Biochemist: The target is ribosome-binding factor A from a Gemmatimonadota bacterium: MPPNRRTVRLNQLLREELARLIQTEIKDPRVASVTVTRVEATRDMSYADVYVRTLTDEVPVDDAIAGLESAEGFVRRRLVRGLHLRRIPDFRFHADRALEHVQRIESLLDEALGESADDAGD

The starting minibinder is: HLSLEEKIERFVEEAREQAKEAAELDPDEVFTLAVNFEDDDGNLYRVYYLYDPEEDEEDVLIFQYN

Predicted starting complex, target first:
Amino acid sequence: MPPNRRTVRLNQLLREELARLIQTEIKDPRVASVTVTRVEATRDMSYADVYVRTLTDEVPVDDAIAGLESAEGFVRRRLVRGLHLRRIPDFRFHADRALEHVQRIESLLDEALGESADDAGD
Amino acid sequence: HLSLEEKIERFVEEAREQAKEAAELDPDEVFTLAVNFEDDDGNLYRVYYLYDPEEDEEDVLIFQYN
Repeated sequence: MPPNRRTVRLNQLLREELARLIQTEIKDPRVASVTVTRVEATRDMSYADVYVRTLTDEVPVDDAIAGLESAEGFVRRRLVRGLHLRRIPDFRFHADRALEHVQRIESLLDEALGESADDAGD
Repeated sequence: HLSLEEKIERFVEEAREQAKEAAELDPDEVFTLAVNFEDDDGNLYRVYYLYDPEEDEEDVLIFQYN
């Protein structure tokens, strides 16, 4: 089921603010090249799933996630409770595998289209 | 002379009024407004107000940066 439009806007705001915190406040070198690609908060704000990738292959994504997990308490303390937000979510960090999925689909399509084009006799 | 909490409360009251006006013109859009504040110690905050007229729900998010 797709998230409602308020949840979509909340996820966008969380992504922007987490990216800023990671870039400017977390000093762990394992997270220096992290990009936040997507955030999905639950409707009750119990959890926020944070999807990340690294800008280079120099740092394994699992090491980047370990660095983010060690900083999770710091991230939660930077989200100050507002008037109507009753809880600070627990953040869960995941590798964003969507690029790998897209690249695999493109490879499979290139193979299929190349075979079909060959059959059509160019 | 206004505390950070008082500044945030004033922002939320103003944002709520703007959200009511926006909902009358376009009840299909989520209203969003943001402001930056600094406290007396130099800490920086960004405050977001969101309102969804379809669900009649609001949220206030406050982020501290330093």

Structural biologist: Every structure and binding effect here comes from computation, with nothing measured.

Biochemist: True or false: E29W with L50D would cost the binder some predicted binding.

Structural biologist: True, and the variant has no reliable modelled placement. The binder's loop residue Glu29 only grazes target Arg5, but Leu50, on strand 2, rests against target Arg9, Leu10 and Leu13. A charge beside those leucines is probably unfavorable, though the tryptophan may contribute.

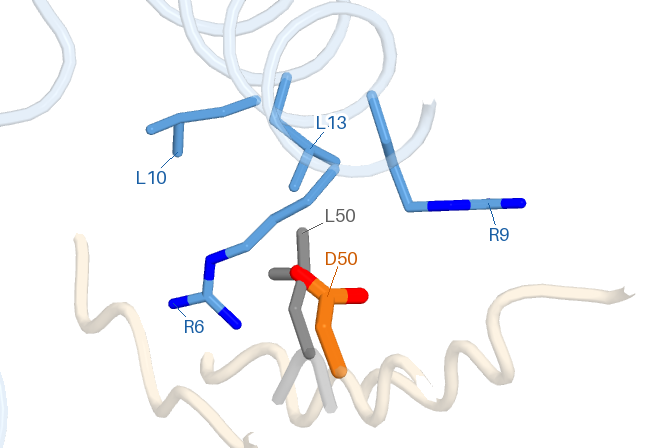
L50D near target Arg6, Arg9, Leu10 and Leu13, with the old side chain gray, the new orange and target residues blue. In every panel, a dashed line is a polar contact in that particular model; the text follows the consensus of the predictions, so the two can differ.

Biochemist: What's the predicted effect of E38R with I62V?

Structural biologist: Positive, so this becomes the baseline. Binder position 38 makes no lasting contact either way. On strand 3, Val62 keeps isoleucine's backbone hydrogen bond and side-chain contact with target Val80, while binder Glu57 loses its salt bridge to target Arg6. These contacts don't explain the gain.

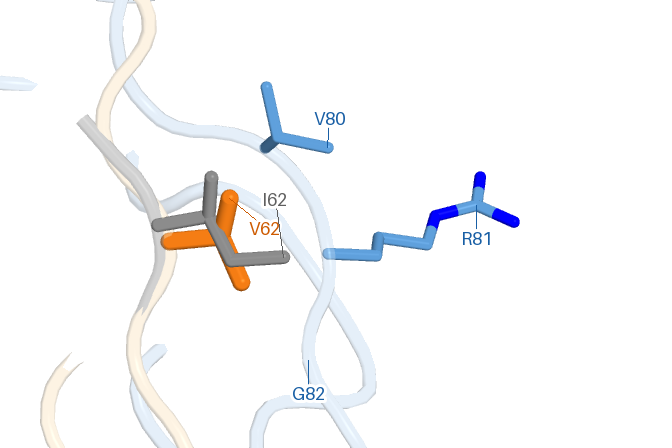
I62V beside target Val80, Arg81 and Gly82.

Biochemist: Is the target expected to be bound less tightly after L50I and Y65L?

Structural biologist: No, more tightly, and both carry forward. The binder's Ile50 still meets target Arg9, Leu10 and Leu13. Near the binder's end, Leu65 gives up tyrosine's hydrogen bond to target Glu17 but stays against Arg20. Binder Val62 and Gln64 gain contacts with target Arg81 and Arg78, respectively, so strand 3 may sit more snugly.

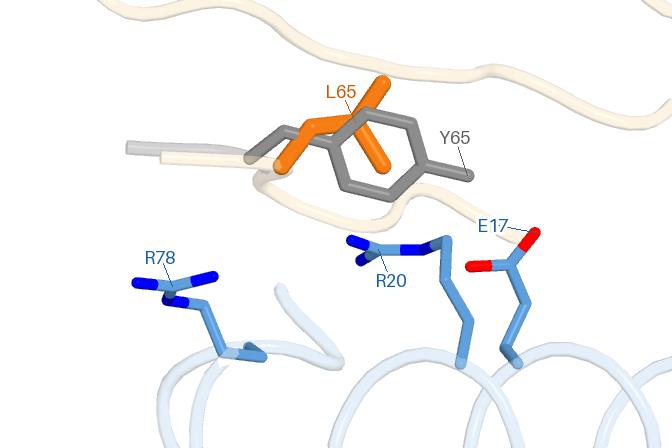
Y65L with target Glu17, Arg20 and Arg78.

Biochemist: How do D52E and V62H affect computed binding strength?

Structural biologist: It falls sharply, leaving no trustworthy complex. The binder's Asp52 forms a salt bridge with target Arg5, and glutamate keeps the charge but changes the reach. Histidine puts a polar ring where binder Val62 touches target Val80 and Arg81. Either could spoil the fit.

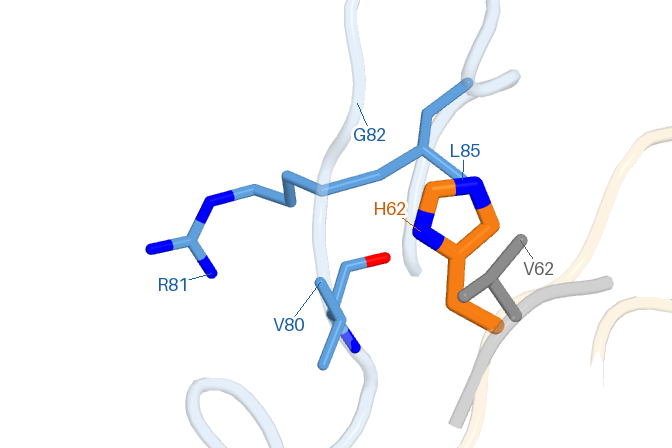
V62H near target Val80, Arg81, Gly82 and Leu85.

Biochemist: True or false: E57Q with V62M would weaken predicted binding.

Structural biologist: False; it is about the same, and the baseline stays. The binder's Gln57 lies against target Arg6 as glutamate did, and Met62 preserves the backbone pairing and packing with target Val80 and Arg81. A longer hydrophobic side chain appears tolerated there.

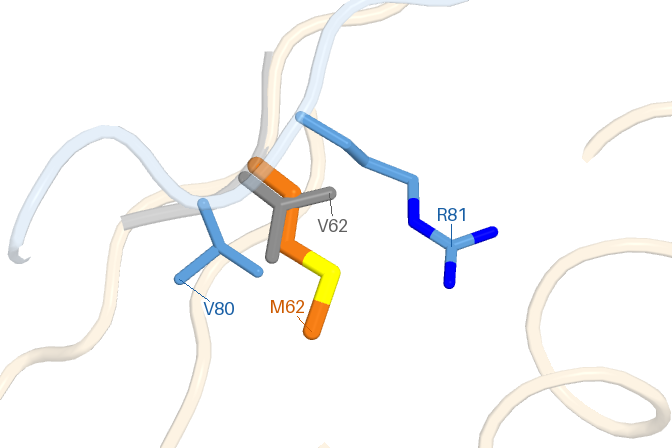
V62M beside target Val80 and Arg81.

Biochemist: What's the modelled effect of L2M with N36L?

Structural biologist: Strongly positive, giving a new baseline. Neither binder position, in the opening loop or on strand 1, holds a target contact before or after, and binder Glu54 loses some packing against target Arg5. The interface doesn't explain it; an effect on the binder's own fold is possible.

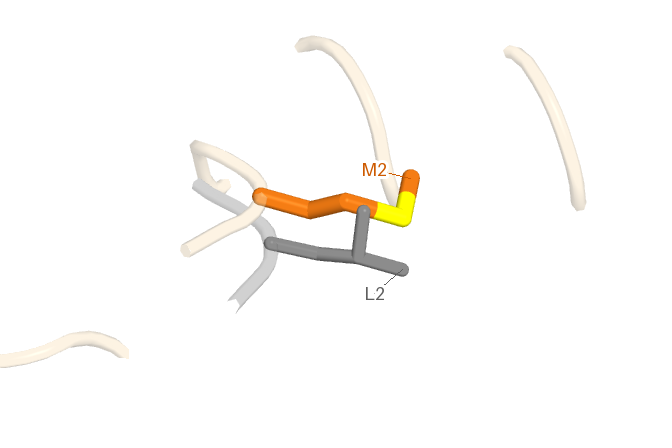
L2M, with no target residue close enough to draw.

Biochemist: Will the modelled grip loosen after V30L and E55A?

Structural biologist: Yes, greatly. In the binder's loops, Leu30 adds target Arg6 to valine's contacts with Arg5 and Arg9, but Ala55 loses glutamate's hydrogen bond to target Asn4 and salt bridge to Arg6. Binder Glu57 picks up a bridge to Arg6, while Tyr48 loses packing against target Glu17. Removing an acid from this basic patch plausibly hurts, though the mutations aren't separated.

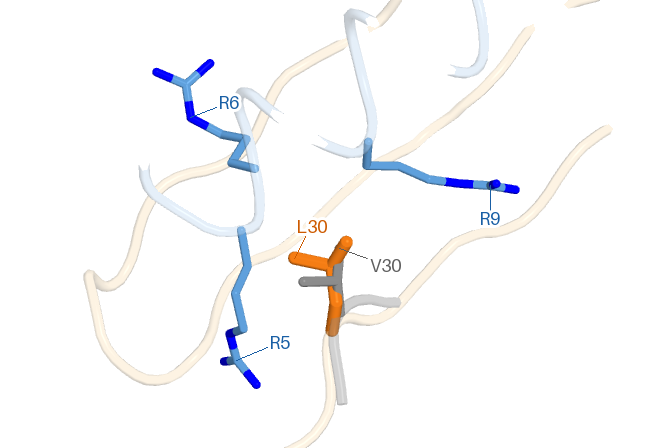
V30L among target Arg5, Arg6 and Arg9.

Biochemist: Identify the predicted impact of E29L, I50V, E54D and V62D.

Structural biologist: Binding strength drops steeply. The binder's Leu29 still only brushes target Arg5, and Asp54 keeps the salt bridge to it. The shorter Val50 no longer reaches target Leu13, and binder Val30 loses target Arg9. Asp62 retains the backbone bond but sets a charge against target Val80. Poorer hydrophobic coverage is a reasonable guess.

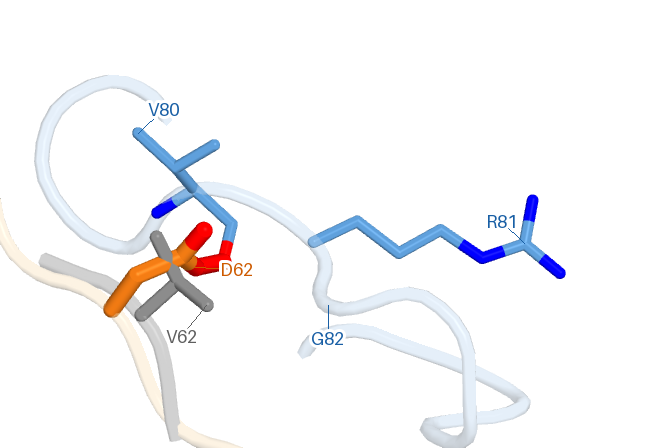
V62D beside target Val80, Arg81 and Gly82.

Biochemist: True or false: V30Y with E54K would cost predicted binding.

Structural biologist: True, a great deal, and no dependable arrangement emerges. The binder's Val30 nestles against target Arg5 and Arg9, where tyrosine may be too bulky. Lysine at 54 replaces a salt bridge to Arg5 with a like charge, which should repel.

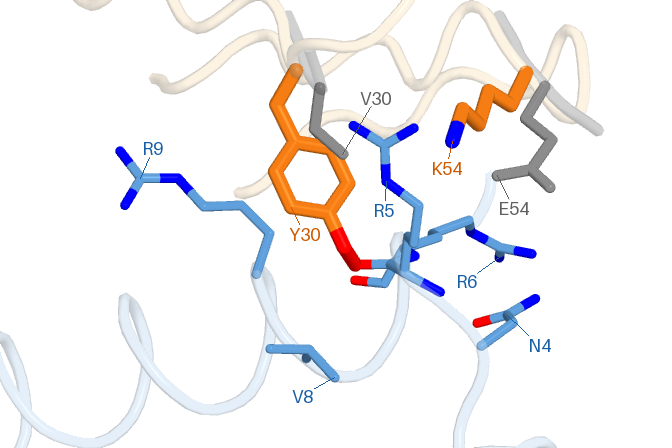
V30Y and E54K near target Asn4, Arg5, Arg6 and Arg9.

Biochemist: Briefly, what's the computed effect of F31P with T32V?

Structural biologist: Strongly negative. On the binder's strand 1, Val32 trades threonine's hydrogen bond to target Arg9 for packing against Arg9 and Leu13. Position 31 has no steady contact either way, but proline lacks a backbone NH and may distort the sheet. Despite some new polar contacts, binder Ile50, Asp59 and Val60 lose packing against target Arg9, Arg6 and His84, respectively.

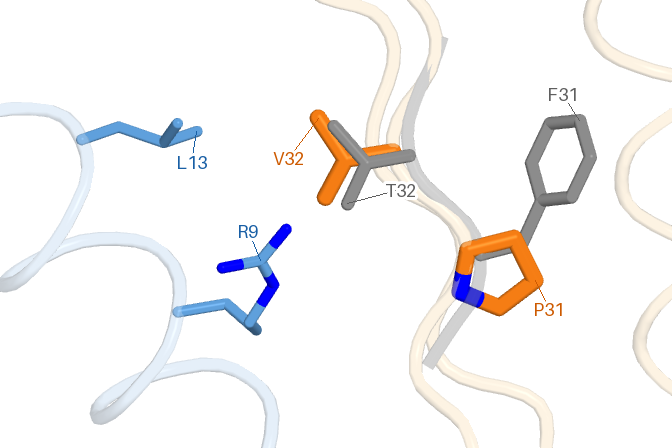
T32V and F31P with target Arg9 and Leu13.

Biochemist: Is the target predicted to be held less tightly after Y48L and V62A?

Structural biologist: Yes, much less, and its placement becomes uncertain. The binder's Tyr48, on strand 2, covers target Leu13 and Glu17 and hydrogen-bonds to Glu17. Leucine cannot make that bond, and alanine at 62 offers target Val80 less surface.

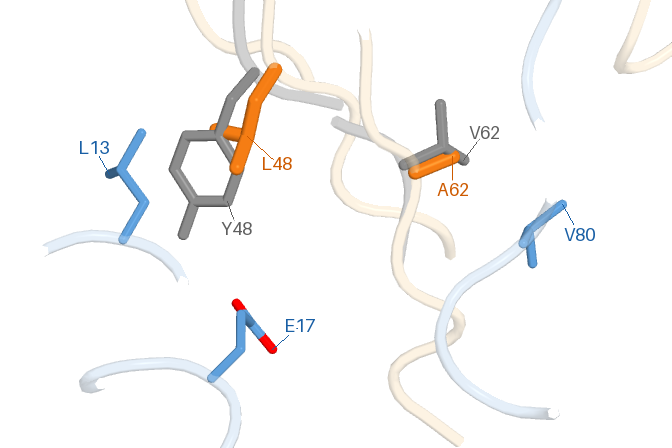
V62A and Y48L with target Leu13, Glu17 and Val80.

Biochemist: What do P53D, E58Y, D59W and V62G do to expected binding strength?

Structural biologist: It decreases greatly, with no credible docking. The binder's Pro53 and Glu58 hardly meet the target, but Asp59 bridges to target Arg6 and touches Leu10. Tryptophan removes that charge, while glycine at 62 drops the side chain facing target Val80 and may loosen the strand. Blame can't be apportioned.

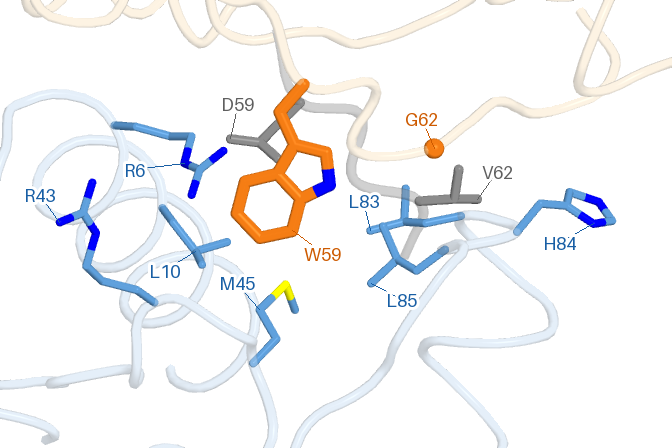
D59W and V62G near target Arg6, Leu10, Leu83, His84 and Leu85.

Biochemist: True or false: I8L, T32S, L61Q and Q64P would reduce modelled binding.

Structural biologist: True, severely; no convincing complex forms. The binder's helical Ile8 just skims target His84, and serine could in principle keep Thr32's bond to target Arg9. Likelier culprits lie on strand 3: glutamine makes Leu61's contact with target Leu10 and Leu13 polar, and proline at 64 cannot donate a backbone hydrogen bond where Gln64 pairs with target Arg78.

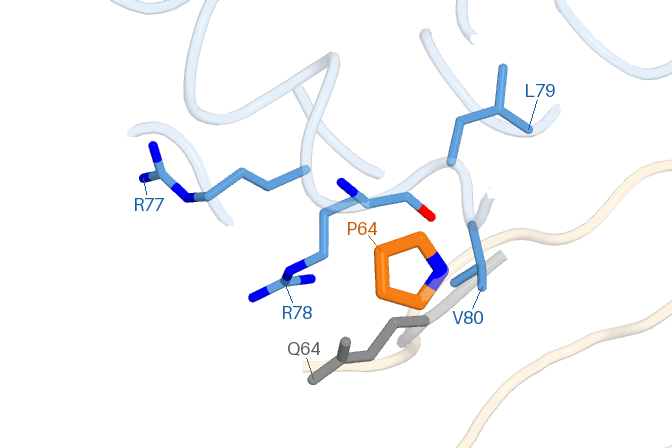
Q64P laid onto the earlier design's pose, beside target Arg77, Arg78, Leu79 and Val80.

Biochemist: And the predicted effect of Y48L with E58D?

Structural biologist: Very negative, again without a reliable placement. The binder's Glu58 only grazes target Arg6, and aspartate is a conservative substitute. That points toward losing Tyr48's ring and hydroxyl at target Leu13 and Glu17, without proving it.

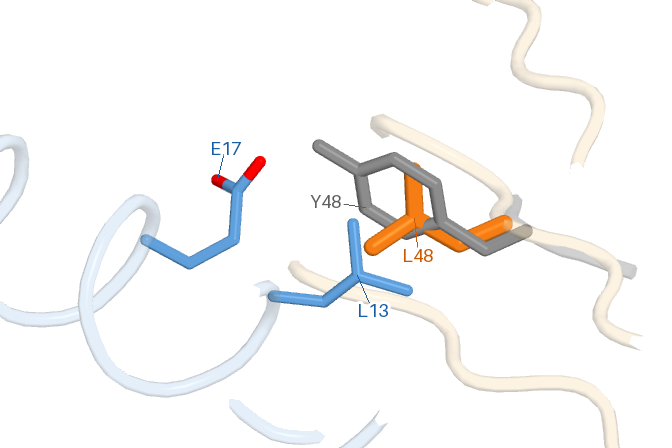
Y48L beside target Leu13 and Glu17.

Biochemist: Should we expect looser binding after Y48M and F63K?

Structural biologist: Yes, far looser, with the binding geometry unresolved. Methionine also lacks the hydroxyl that binder Tyr48 offers target Glu17. The binder's Phe63 lies against target Leu14, Glu17 and Leu79; lysine might pair with the glutamate, but probably suits the leucines poorly.

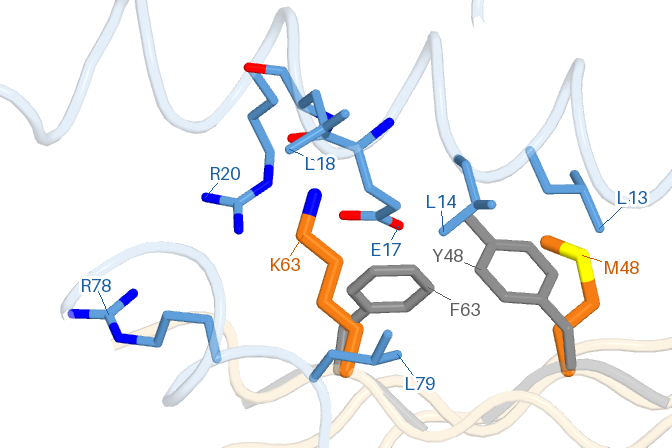
F63K and Y48M laid onto the earlier design's pose, near target Leu13, Leu14, Glu17 and Leu79.

Biochemist: Identify the predicted impact of R10A, F11V, E13A and Y49F.

Structural biologist: Binding strength increases, and all are kept. These binder positions, on the helix and strand 2, make no lasting target contact before or after. Binder Ile50 gains target Arg6, Leu61 shifts from target Leu13 to Leu14, and Gln64 loses packing against target Arg78. The benefit may be indirect, and no single mutation can be credited.

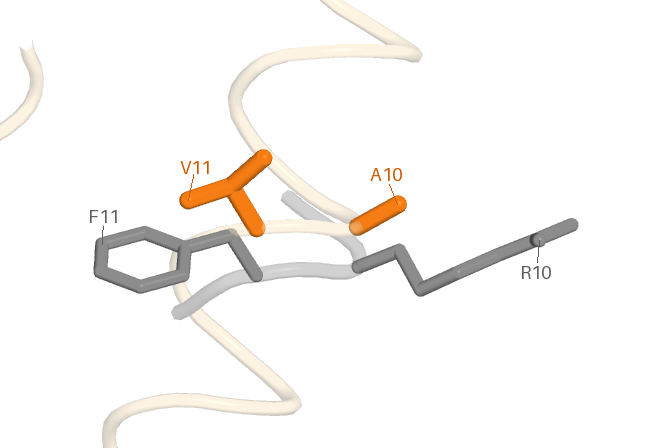
R10A and F11V, with no target residue close enough to draw.

Biochemist: Which design is best overall?

Structural biologist: That last variant, predicted to bind far better than the start, with a confidently modelled interface. It carries L2M, R10A, F11V, E13A, N36L, E38R, Y49F, L50I, I62V and Y65L: HMSLEEKIEAVVAEAREQAKEAAELDPDEVFTLAVLFRDDDGNLYRVYFIYDPEEDEEDVLVFQLN

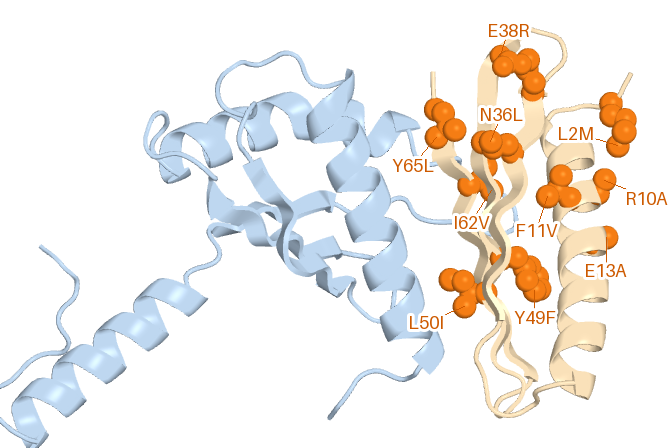
The final complex, with the target pale blue, the binder pale orange and side chains that differ from the start as orange spheres.

Biochemist: So what does this target want from a binder?

Structural biologist: The predictions favor a sheet with hydrophobic Ile50, Leu61 and Phe63 covering target Leu10, Leu13, Leu14 and Leu79, and Tyr48 hydrogen-bonding to target Glu17. The target's Arg5 and Arg6 suit acids at binder positions 52, 54, 55 and 59, while its Arg9 suits compact Val30 and hydrogen-bonding Thr32. Binder positions 62 and 64 pair backbones with target Val80 and Arg78, with valine, isoleucine or methionine acceptable at 62. Changes away from the interface also deserve trying.

Since mutations always come in groups, the warnings are inferences: avoid charged or polar residues on the hydrophobic patch, tiny or polar ones at 62, prolines in the strands, replacing Tyr48, and removing or reversing the charges at 54, 55 and 59.